# Mutating a minibinder against a MaoC-like domain-containing protein

The target was a MaoC-like domain-containing protein from Burkholderiales, possibly a single domain of it. Its binding site combined strands with neighboring loops and presented both hydrophobic and charged side chains.

Target sequence: MGQPIVVDQSAIDTFGDVVHDRQWIHVDPVRAAAESPFGTTIAHGLLTLSLITGWYHQLFEFPGRKLALNYGFDKVRFPAPVPSGSALVGSFRLARVDELGPDEARCLWEVDVRVAGAERPAMVAEWLMQLRY

Starting binder, 68 residues: SEEKYYSEMIKLFFKVLKKLAERSDESSQEEVAEVAEAFALYAEEKDLKEAIEILKEKLKELEEEEKQ

The predicted pose of the binder on its target:
Amino acid sequence: MGQPIVVDQSAIDTFGDVVHDRQWIHVDPVRAAAESPFGTTIAHGLLTLSLITGWYHQLFEFPGRKLALNYGFDKVRFPAPVPSGSALVGSFRLARVDELGPDEARCLWEVDVRVAGAERPAMVAEWLMQLRY
Amino acid sequence: SEEKYYSEMIKLFFKVLKKLAERSDESSQEEVAEVAEAFALYAEEKDLKEAIEILKEKLKELEEEEKQ
């Protein structure tokens, strides 16, 4: 249950520069309005995915924690686009905890990211985070 | 020693999280965030024995609810 994050055109442009993906569907509002099947620019799917780390740190901010490792994903899907200017809401469900040792566990998070109020998620994922104390 | 108490606290914390993860209801998922927040507070204050007792009690409650 993360706080909403607005993904505006400035954020999309910045991400496109960082990842070297400046396709017009993401970064050209005039052309997107005229030619895109979505009628506006849309965020990169991977931008939407990358936002989950901020929400995660709100759940597990522990002084003295040695390490939280982004181990990987079992699944990532992008069922719906994210129009520029959308407010995104991230939801997390802890689905499994595998104890790897006395001070280490691997957590499976079921992640749902959606435009606020939307019936379909913009992204769903099975996210593996390792906690080491 | 403090290292012993710290290790026990972490072990119990993981066991509580594991039990909460096995439950599908929304209330149990809300407890995940609450337990994480409480754990952080006790770890910061270095009140390890109290944290251990609280975690043991929570684990007992979750185990007893499984028998229902």

At the start, the binder's first helix lay against target F62, L94, E99 and Y133, among others, and its second helix met target F62, P63, R93, L94 and Y133. All structures and outcomes here were predicted by a model, not measured in an experiment. Each design was made from, and compared with, the parent sequence, meaning the best binder up to that point. Residues belong to the binder unless marked as the target's.

## V32→M

Binding was examined for the V32→M design, and the prediction was a large loss relative to the parent sequence. V32, on helix 2, had rested against target L94, whereas with methionine the binder could not be placed reliably. The longer side chain probably did not fit a space suited to compact valine.

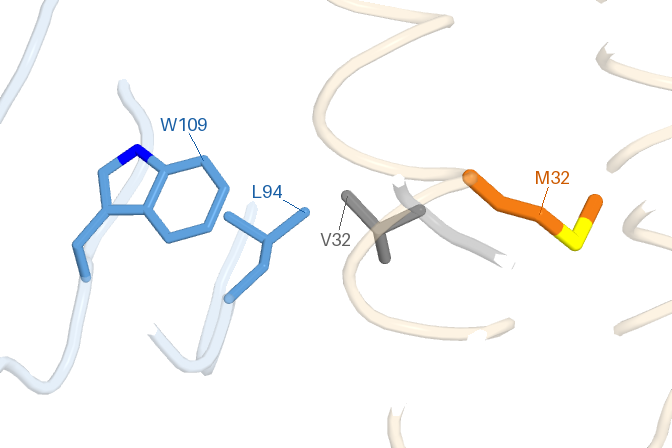
V32→M laid onto the parent's pose, with the old side chain in gray, the new one in orange, and target L94 and W109 in blue. Dashes in these pictures mark polar contacts in a single prediction; the text counts only contacts that most of the models share.

## S27→N

Following S27→N, the modelled complex was about as stable as before. Neither small polar side chain made a lasting target contact from this helix 2 position, which likely explained the tie. Serine was kept.

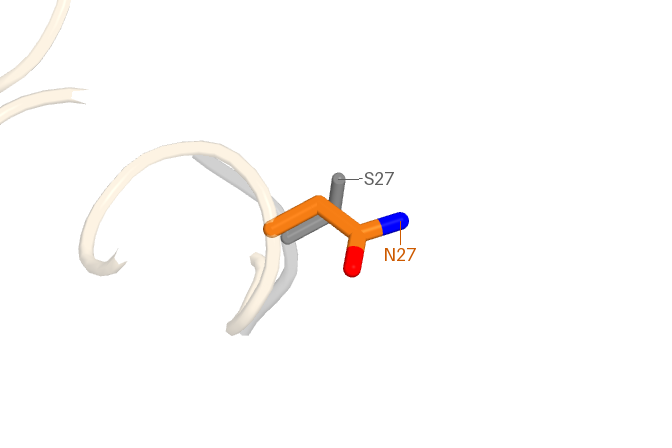
S27→N, with no target residue near enough to draw.

## F13→L, S28→Q and E44→K

With F13→L, S28→Q and E44→K, the target was predicted to be held far more tightly. On helix 1, L13 kept phenylalanine's contact with target F62 and added target Y133. On helix 2, where S28 had made no consistent contact, the longer Q28 lay against target R93 and L94 and hydrogen-bonded to the latter's backbone. E44 had touched target P63, while K44 formed a salt bridge with target E61.

Elsewhere, E3 and Y6 engaged target R65 and F14 reached target E99, while K15 lost its salt bridge to target E99 and Q29 left target R93 and L94. No single mutation could be credited, and all three were carried forward.

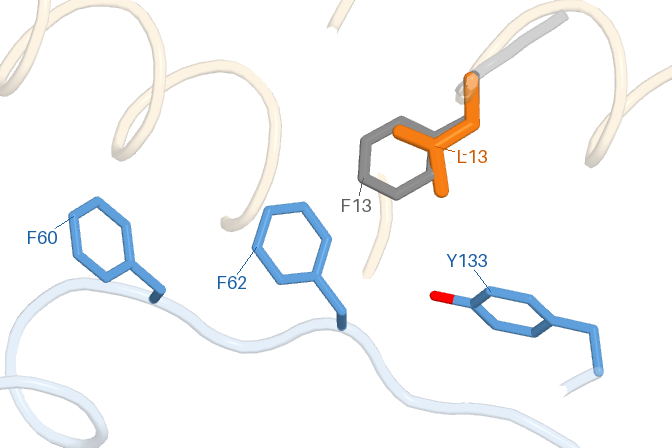
F13→L beside target F60, F62 and Y133.

## A36→V

The binder bearing A36→V was predicted to stick worse than the parent sequence. Valine touched target F60, E61 and F62 from helix 2 just as alanine had, but L13 lost target F62, and E3 and Y6 lost target R65. Purely nonpolar bulk may have nudged the binder without adding a useful interaction.

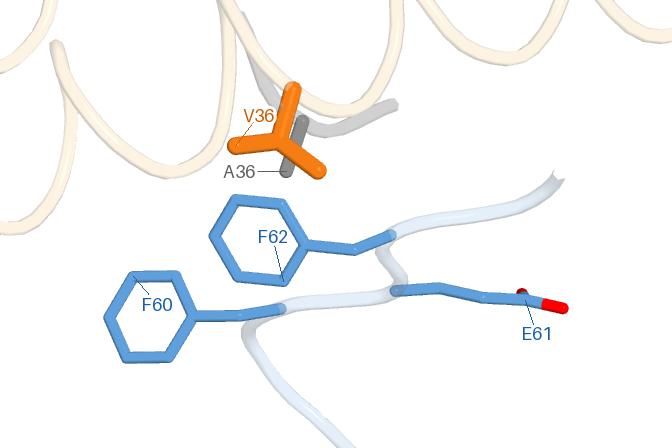
A36→V beside target F60, E61 and F62.

## L13→V, L17→D and A36→G

For L13→V, L17→D and A36→G, binding was expected to be far weaker, and no dependable bound arrangement emerged. All three original residues had touched target F62, with L17 on helix 1 also reaching target L94. Aspartate would bring a charge to that hydrophobic patch, while valine and glycine would supply less packing and favor a helix less. Any of these could have contributed.

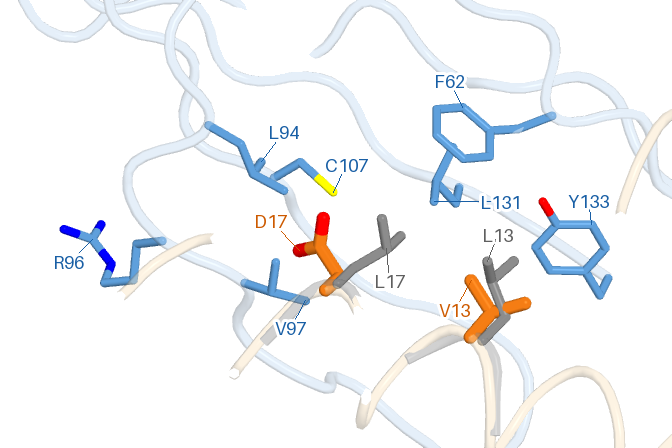
L17→D and L13→V laid onto the parent's pose, near target F62, L94, L131 and Y133.

## A21→L

For this binder, A21→L greatly hindered predicted binding. A21, on helix 1, had sat against target L94 and A95, and leucine extended to target R96 and V97 as well. The added contacts did not explain the loss, though the helix may have approached this strand too closely to accommodate leucine comfortably.

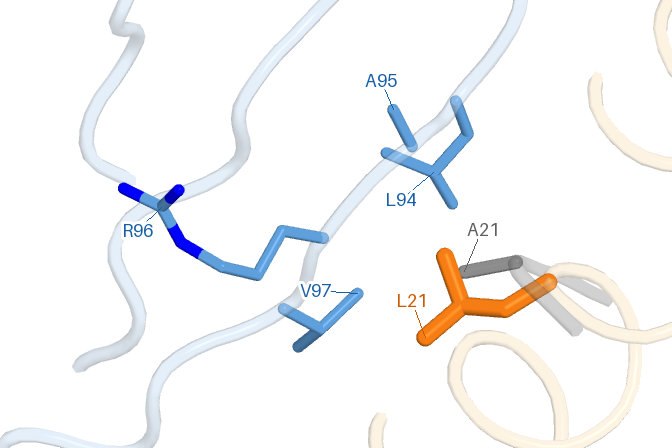
A21→L beside target L94, A95, R96 and V97.

## I10→V, L13→K and A36→Q

When I10→V, L13→K and A36→Q were examined together, the result was a large loss in computed binding. V10 still touched target Y133 from helix 1. K13 hydrogen-bonded to that tyrosine but gave up target F62 and came near the positive target K66. Q36 kept target F60 and F62 but not E61, and L17 also lost target F62. Charge repulsion and disturbed hydrophobic packing were plausible causes, though they could not be separated.

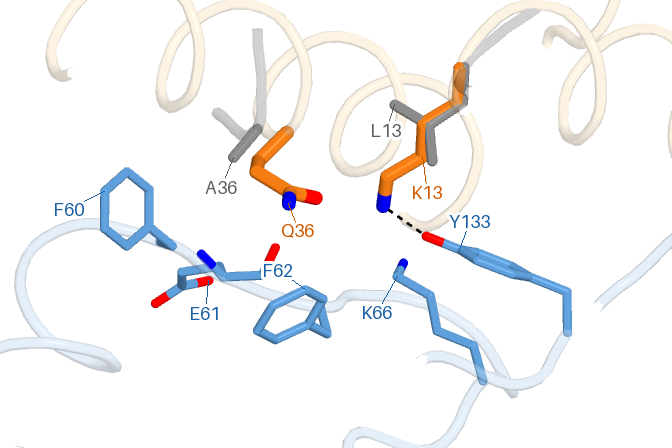
A36→Q and L13→K beside target F60, E61, F62, K66 and Y133.

## E3→R, Y6→I and F39→R

Following E3→R, Y6→I and F39→R, the modelled complex was much less stable. On helix 1, E3 had paired with target R65 and Y6 had lain against target R65 and Y133, but neither replacement maintained a contact. On helix 2, R39 kept target P63 but lost the ring's contacts with target F62 and Y133. The combination probably suffered from removing aromatic surface while adding positive charge near a target arginine.

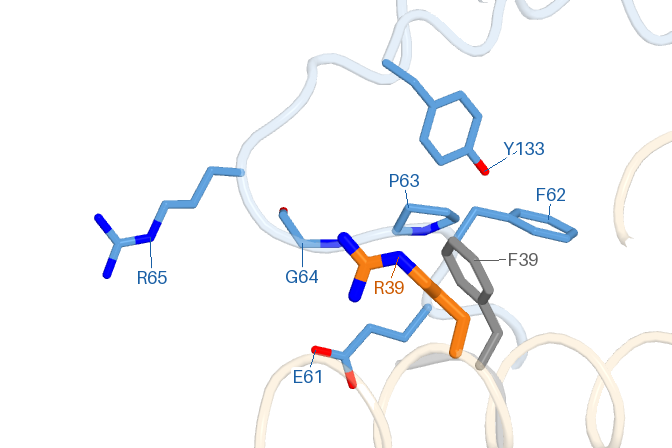
F39→R beside target F62, P63, R65 and Y133.

## L13→V

With L13→V alone, the target was predicted to be held far more weakly. Leucine had spanned target F62 and Y133, whereas valine made no persistent contact. I10 gained target D103, but E3 lost its salt bridge to target R65. Valine was apparently too short to reach the aromatic pair, so being hydrophobic was not enough.

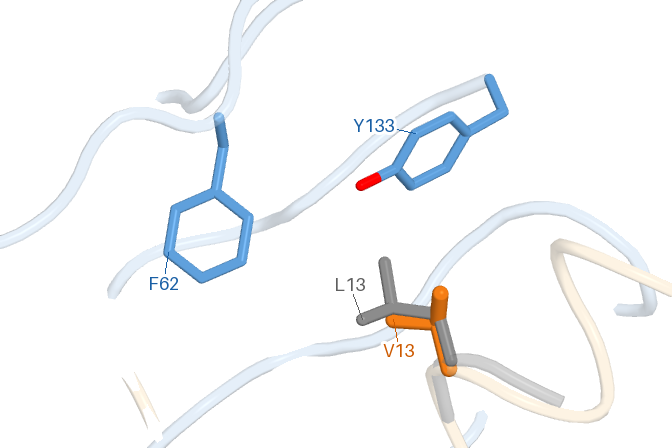
L13→V beside target F62 and Y133.

## S24→G, Q28→T and K44→E

The binder bearing S24→G, Q28→T and K44→E was predicted to stick far worse. In the loop after helix 1, G24 exchanged serine's packing against target R93 for a backbone hydrogen bond to it. T28 only grazed target L94, without glutamine's hydrogen bond. E44 lost the salt bridge to target E61, whose charge it now shared, and E3 and Y6 also lost their contacts. Shorter reach at 28 and reversed charge at 44 were likely contributors, but neither was tested alone.

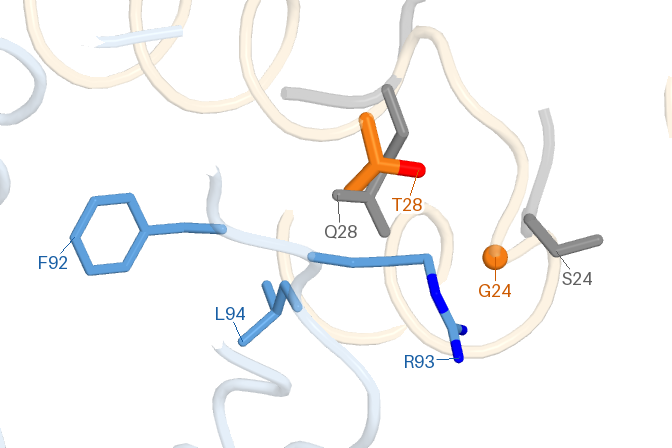
Q28→T and S24→G beside target F92, R93 and L94.

## I10→Q

For the I10→Q design, binding was expected to be far weaker than the parent's. Both side chains touched target Y133, but E3 lost target R65 and A36 lost target F60. The local contacts offered little explanation, although a polar amide may have covered the tyrosine ring less well than isoleucine did.

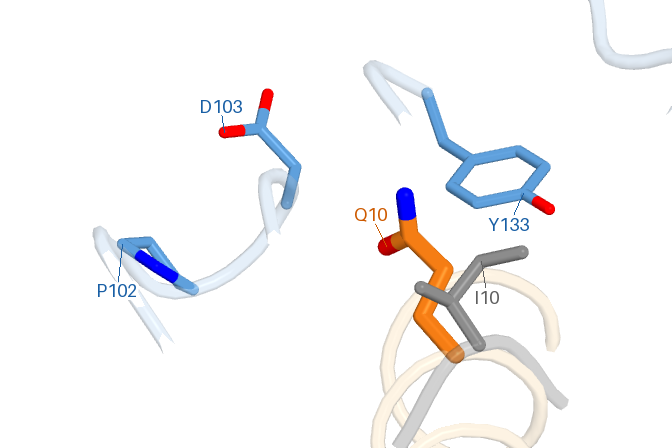
I10→Q beside target P102, D103 and Y133.

## A36→T

For this binder, A36→T helped predicted binding. Threonine kept alanine's contacts with target E61 and F62, gave up target F60, and hydrogen-bonded to the backbone of target E61. K44 gained target P63, while L13 lost target F62. Because similarly shaped valine had fared worse than alanine, the hydroxyl group was the likely source of the gain. T36 was carried forward.

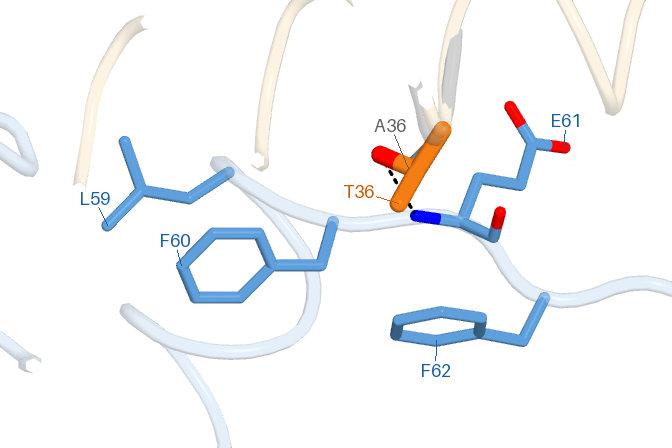
A36→T beside target L59, F60, E61 and F62.

## Q29→E, E45→Q and L48→Y

Binding was examined for Q29→E, E45→Q and L48→Y, and the prediction was a gain over the parent sequence. On helix 2, Q29 had touched target L59, F60 and S91 and hydrogen-bonded to the backbone of target F92. E29 kept these and added a hydrogen bond to the backbone of target M1. Position 45 had no regular contact before or after, and Y48, on helix 3, only brushed target R65. A21 lost target A95. The contacts pointed toward E29 without isolating it, and all three mutations were carried forward.

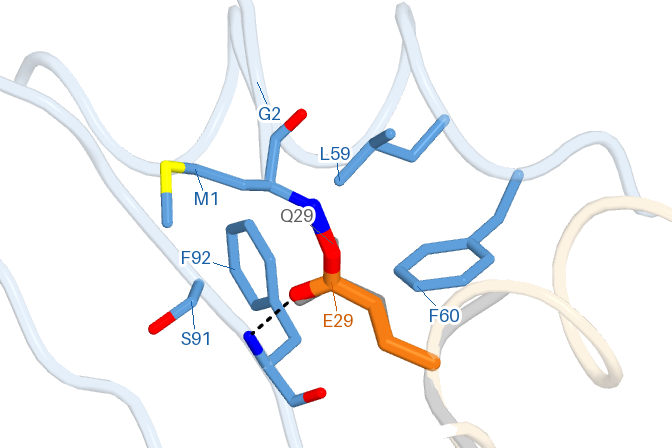
Q29→E beside target M1, L59, F60, S91 and F92.

## F14→V

Following F14→V, the modelled complex was far less stable. From helix 1, the ring had reached target E99, D103, E104, A105 and Y133, of which valine kept only the first and last. L13 also lost target Y133, and R23 and Q28 lost target R93. A small side chain seemingly left this broad patch underfilled and loosened the wider interface.

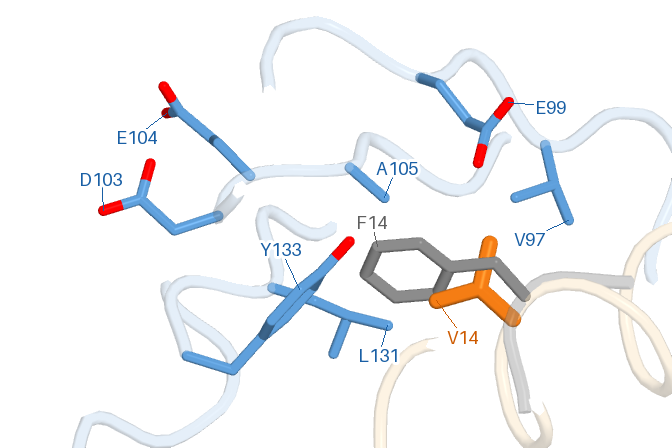
F14→V beside target E99, D103, E104, A105 and Y133.

## E29→Q

With E29→Q, the target was predicted to be held much more weakly. Glutamine still bonded to the backbone of target F92 but lost target M1 and L59. E3 and Y6 released target R65, although Y6 and A21 picked up other contacts. Since Q45 and Y48 remained, this reversal isolated the value of glutamate. Its carboxylate may have suited the amino end of the target chain, a feature that could differ in a longer protein.

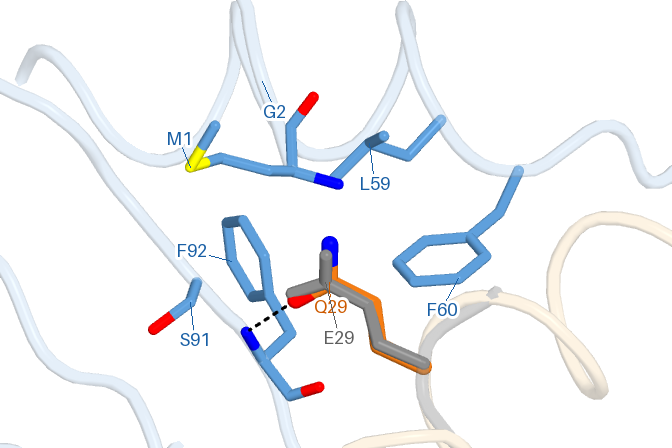
E29→Q beside target M1, L59, F60, S91 and F92.

## F39→V

The binder bearing F39→V was predicted to stick worse than the parent sequence. F39 had bridged target F62, P63 and Y133, but valine reached only the proline. T36 lost its hold on target E61, and Y6 exchanged target Y133 for G64. The large ring probably helped seat helix 2 against this target loop.

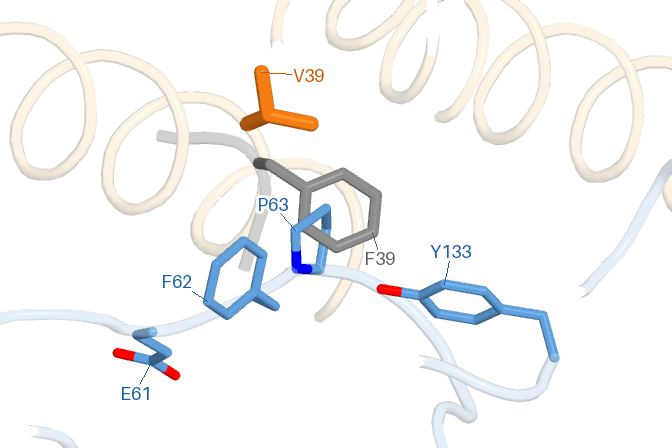
F39→V beside target E61, F62, P63 and Y133.

## F14→K, Q28→W and A40→D

For F14→K, Q28→W and A40→D, binding was expected to be far weaker, and the binder's position became uncertain. Lysine replaced the ring beside target A105 and Y133, and tryptophan removed the amide that had bonded to target L94. On helix 2, aspartate put a negative charge where A40 had touched target E61 and P63. Each was a plausible liability, but their shares were unknown.

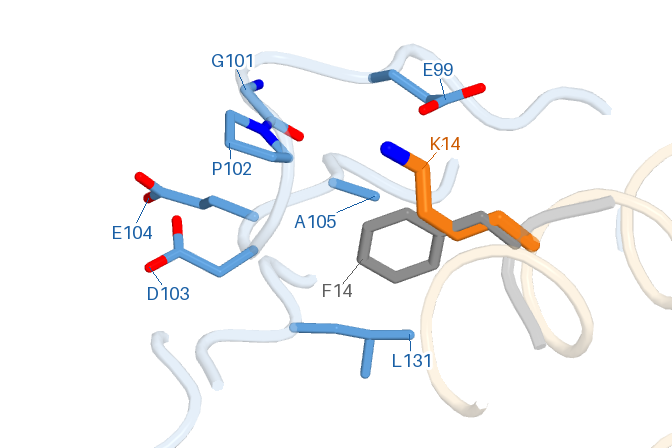
F14→K laid onto the parent's pose, near target E99, D103, E104, A105 and L131.

## L13→F, S27→N and F39→V

Together, L13→F, S27→N and F39→V hindered predicted binding. F13 touched target F62 and P63 in place of target Y133, and position 27 still made no lasting contact. V39 again kept only target P63, T36 again lost target E61, and V32 lost target L94. The outcome resembled that of F39→V alone, suggesting that a ring at 13 did not substitute for the one at 39.

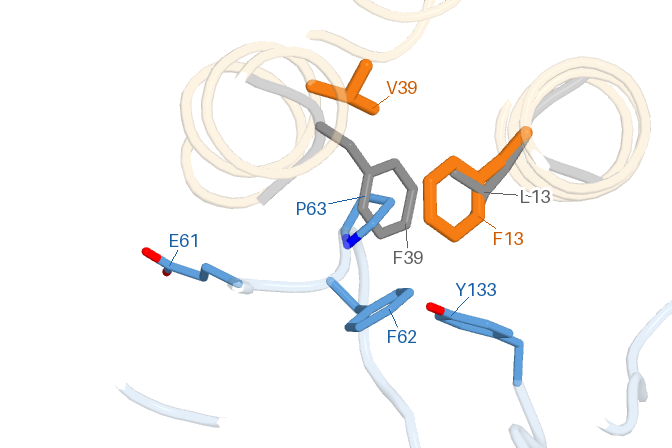
F39→V and L13→F beside target E61, F62, P63 and Y133.

## Y6→L

When Y6→L was examined, the result was a loss in computed binding. Tyrosine had lain against target R65 and Y133, while leucine held neither. The E3 salt bridge disappeared too, as did the contacts of V32 with target L94 and F39 with target F62. A flat aromatic ring probably suited the arginine better and helped steady this end of helix 1.

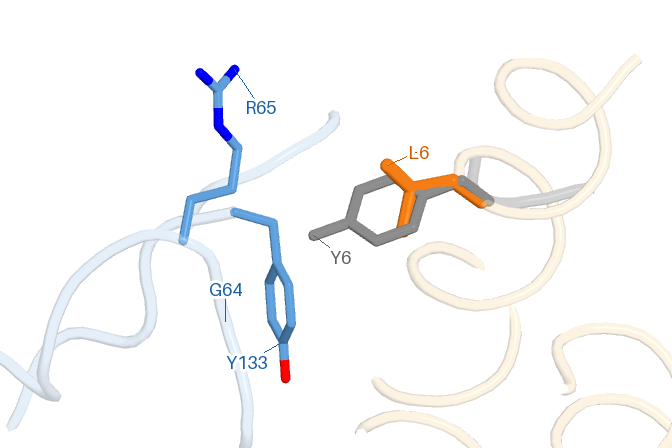
Y6→L beside target G64, R65 and Y133.

## The final design: F13→L, S28→Q, Q29→E, A36→T, E44→K, E45→Q and L48→Y

The best design carried these seven mutations. It was predicted to bind far better than the starting binder, with a confidently modelled interface.

Final sequence: SEEKYYSEMIKLLFKVLKKLAERSDESQEEEVAEVTEAFALYAKQKDYKEAIEILKEKLKELEEEEKQ

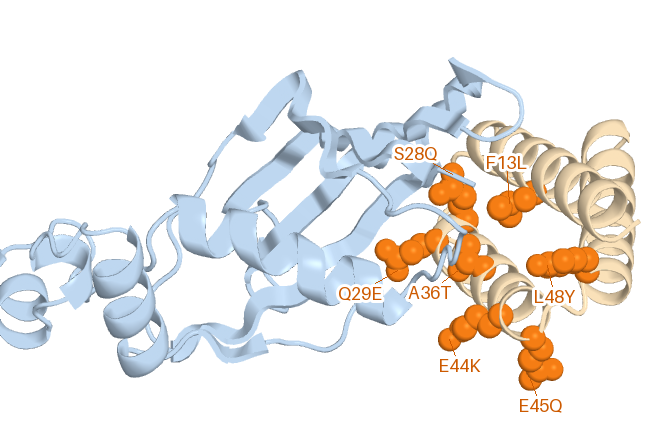
The whole final complex, with the target in pale blue, the binder in pale orange, and side chains that differ from the start as orange spheres.

## What this target wanted from a binder

The predictions favored a hydrophobic face fitted to target F62, L94 and Y133. It used aromatic rings at 6, 14 and 39, isoleucine at 10, and leucines at 13 and 17, with compact A21 and V32 next to target L94.

Around that face, they favored polar side chains that reached the target's backbone: Q28 to target L94, E29 to target M1 and F92, and T36 to target E61. Salt bridges joined E3 to target R65, K18 to target E99, and K44 to target E61. Of these polar residues, only E29 and T36 were supported by single mutations.

The predictions disfavored shrinking 13, 14 or 39 to valine, leucine at 6 or 21, methionine at 32, glutamine at 10 or 29, and valine at 36. Less certainly, because the evidence came from combined mutations, they also argued against charges within the hydrophobic face, acidic residues near target E61, and basic residues near target R65.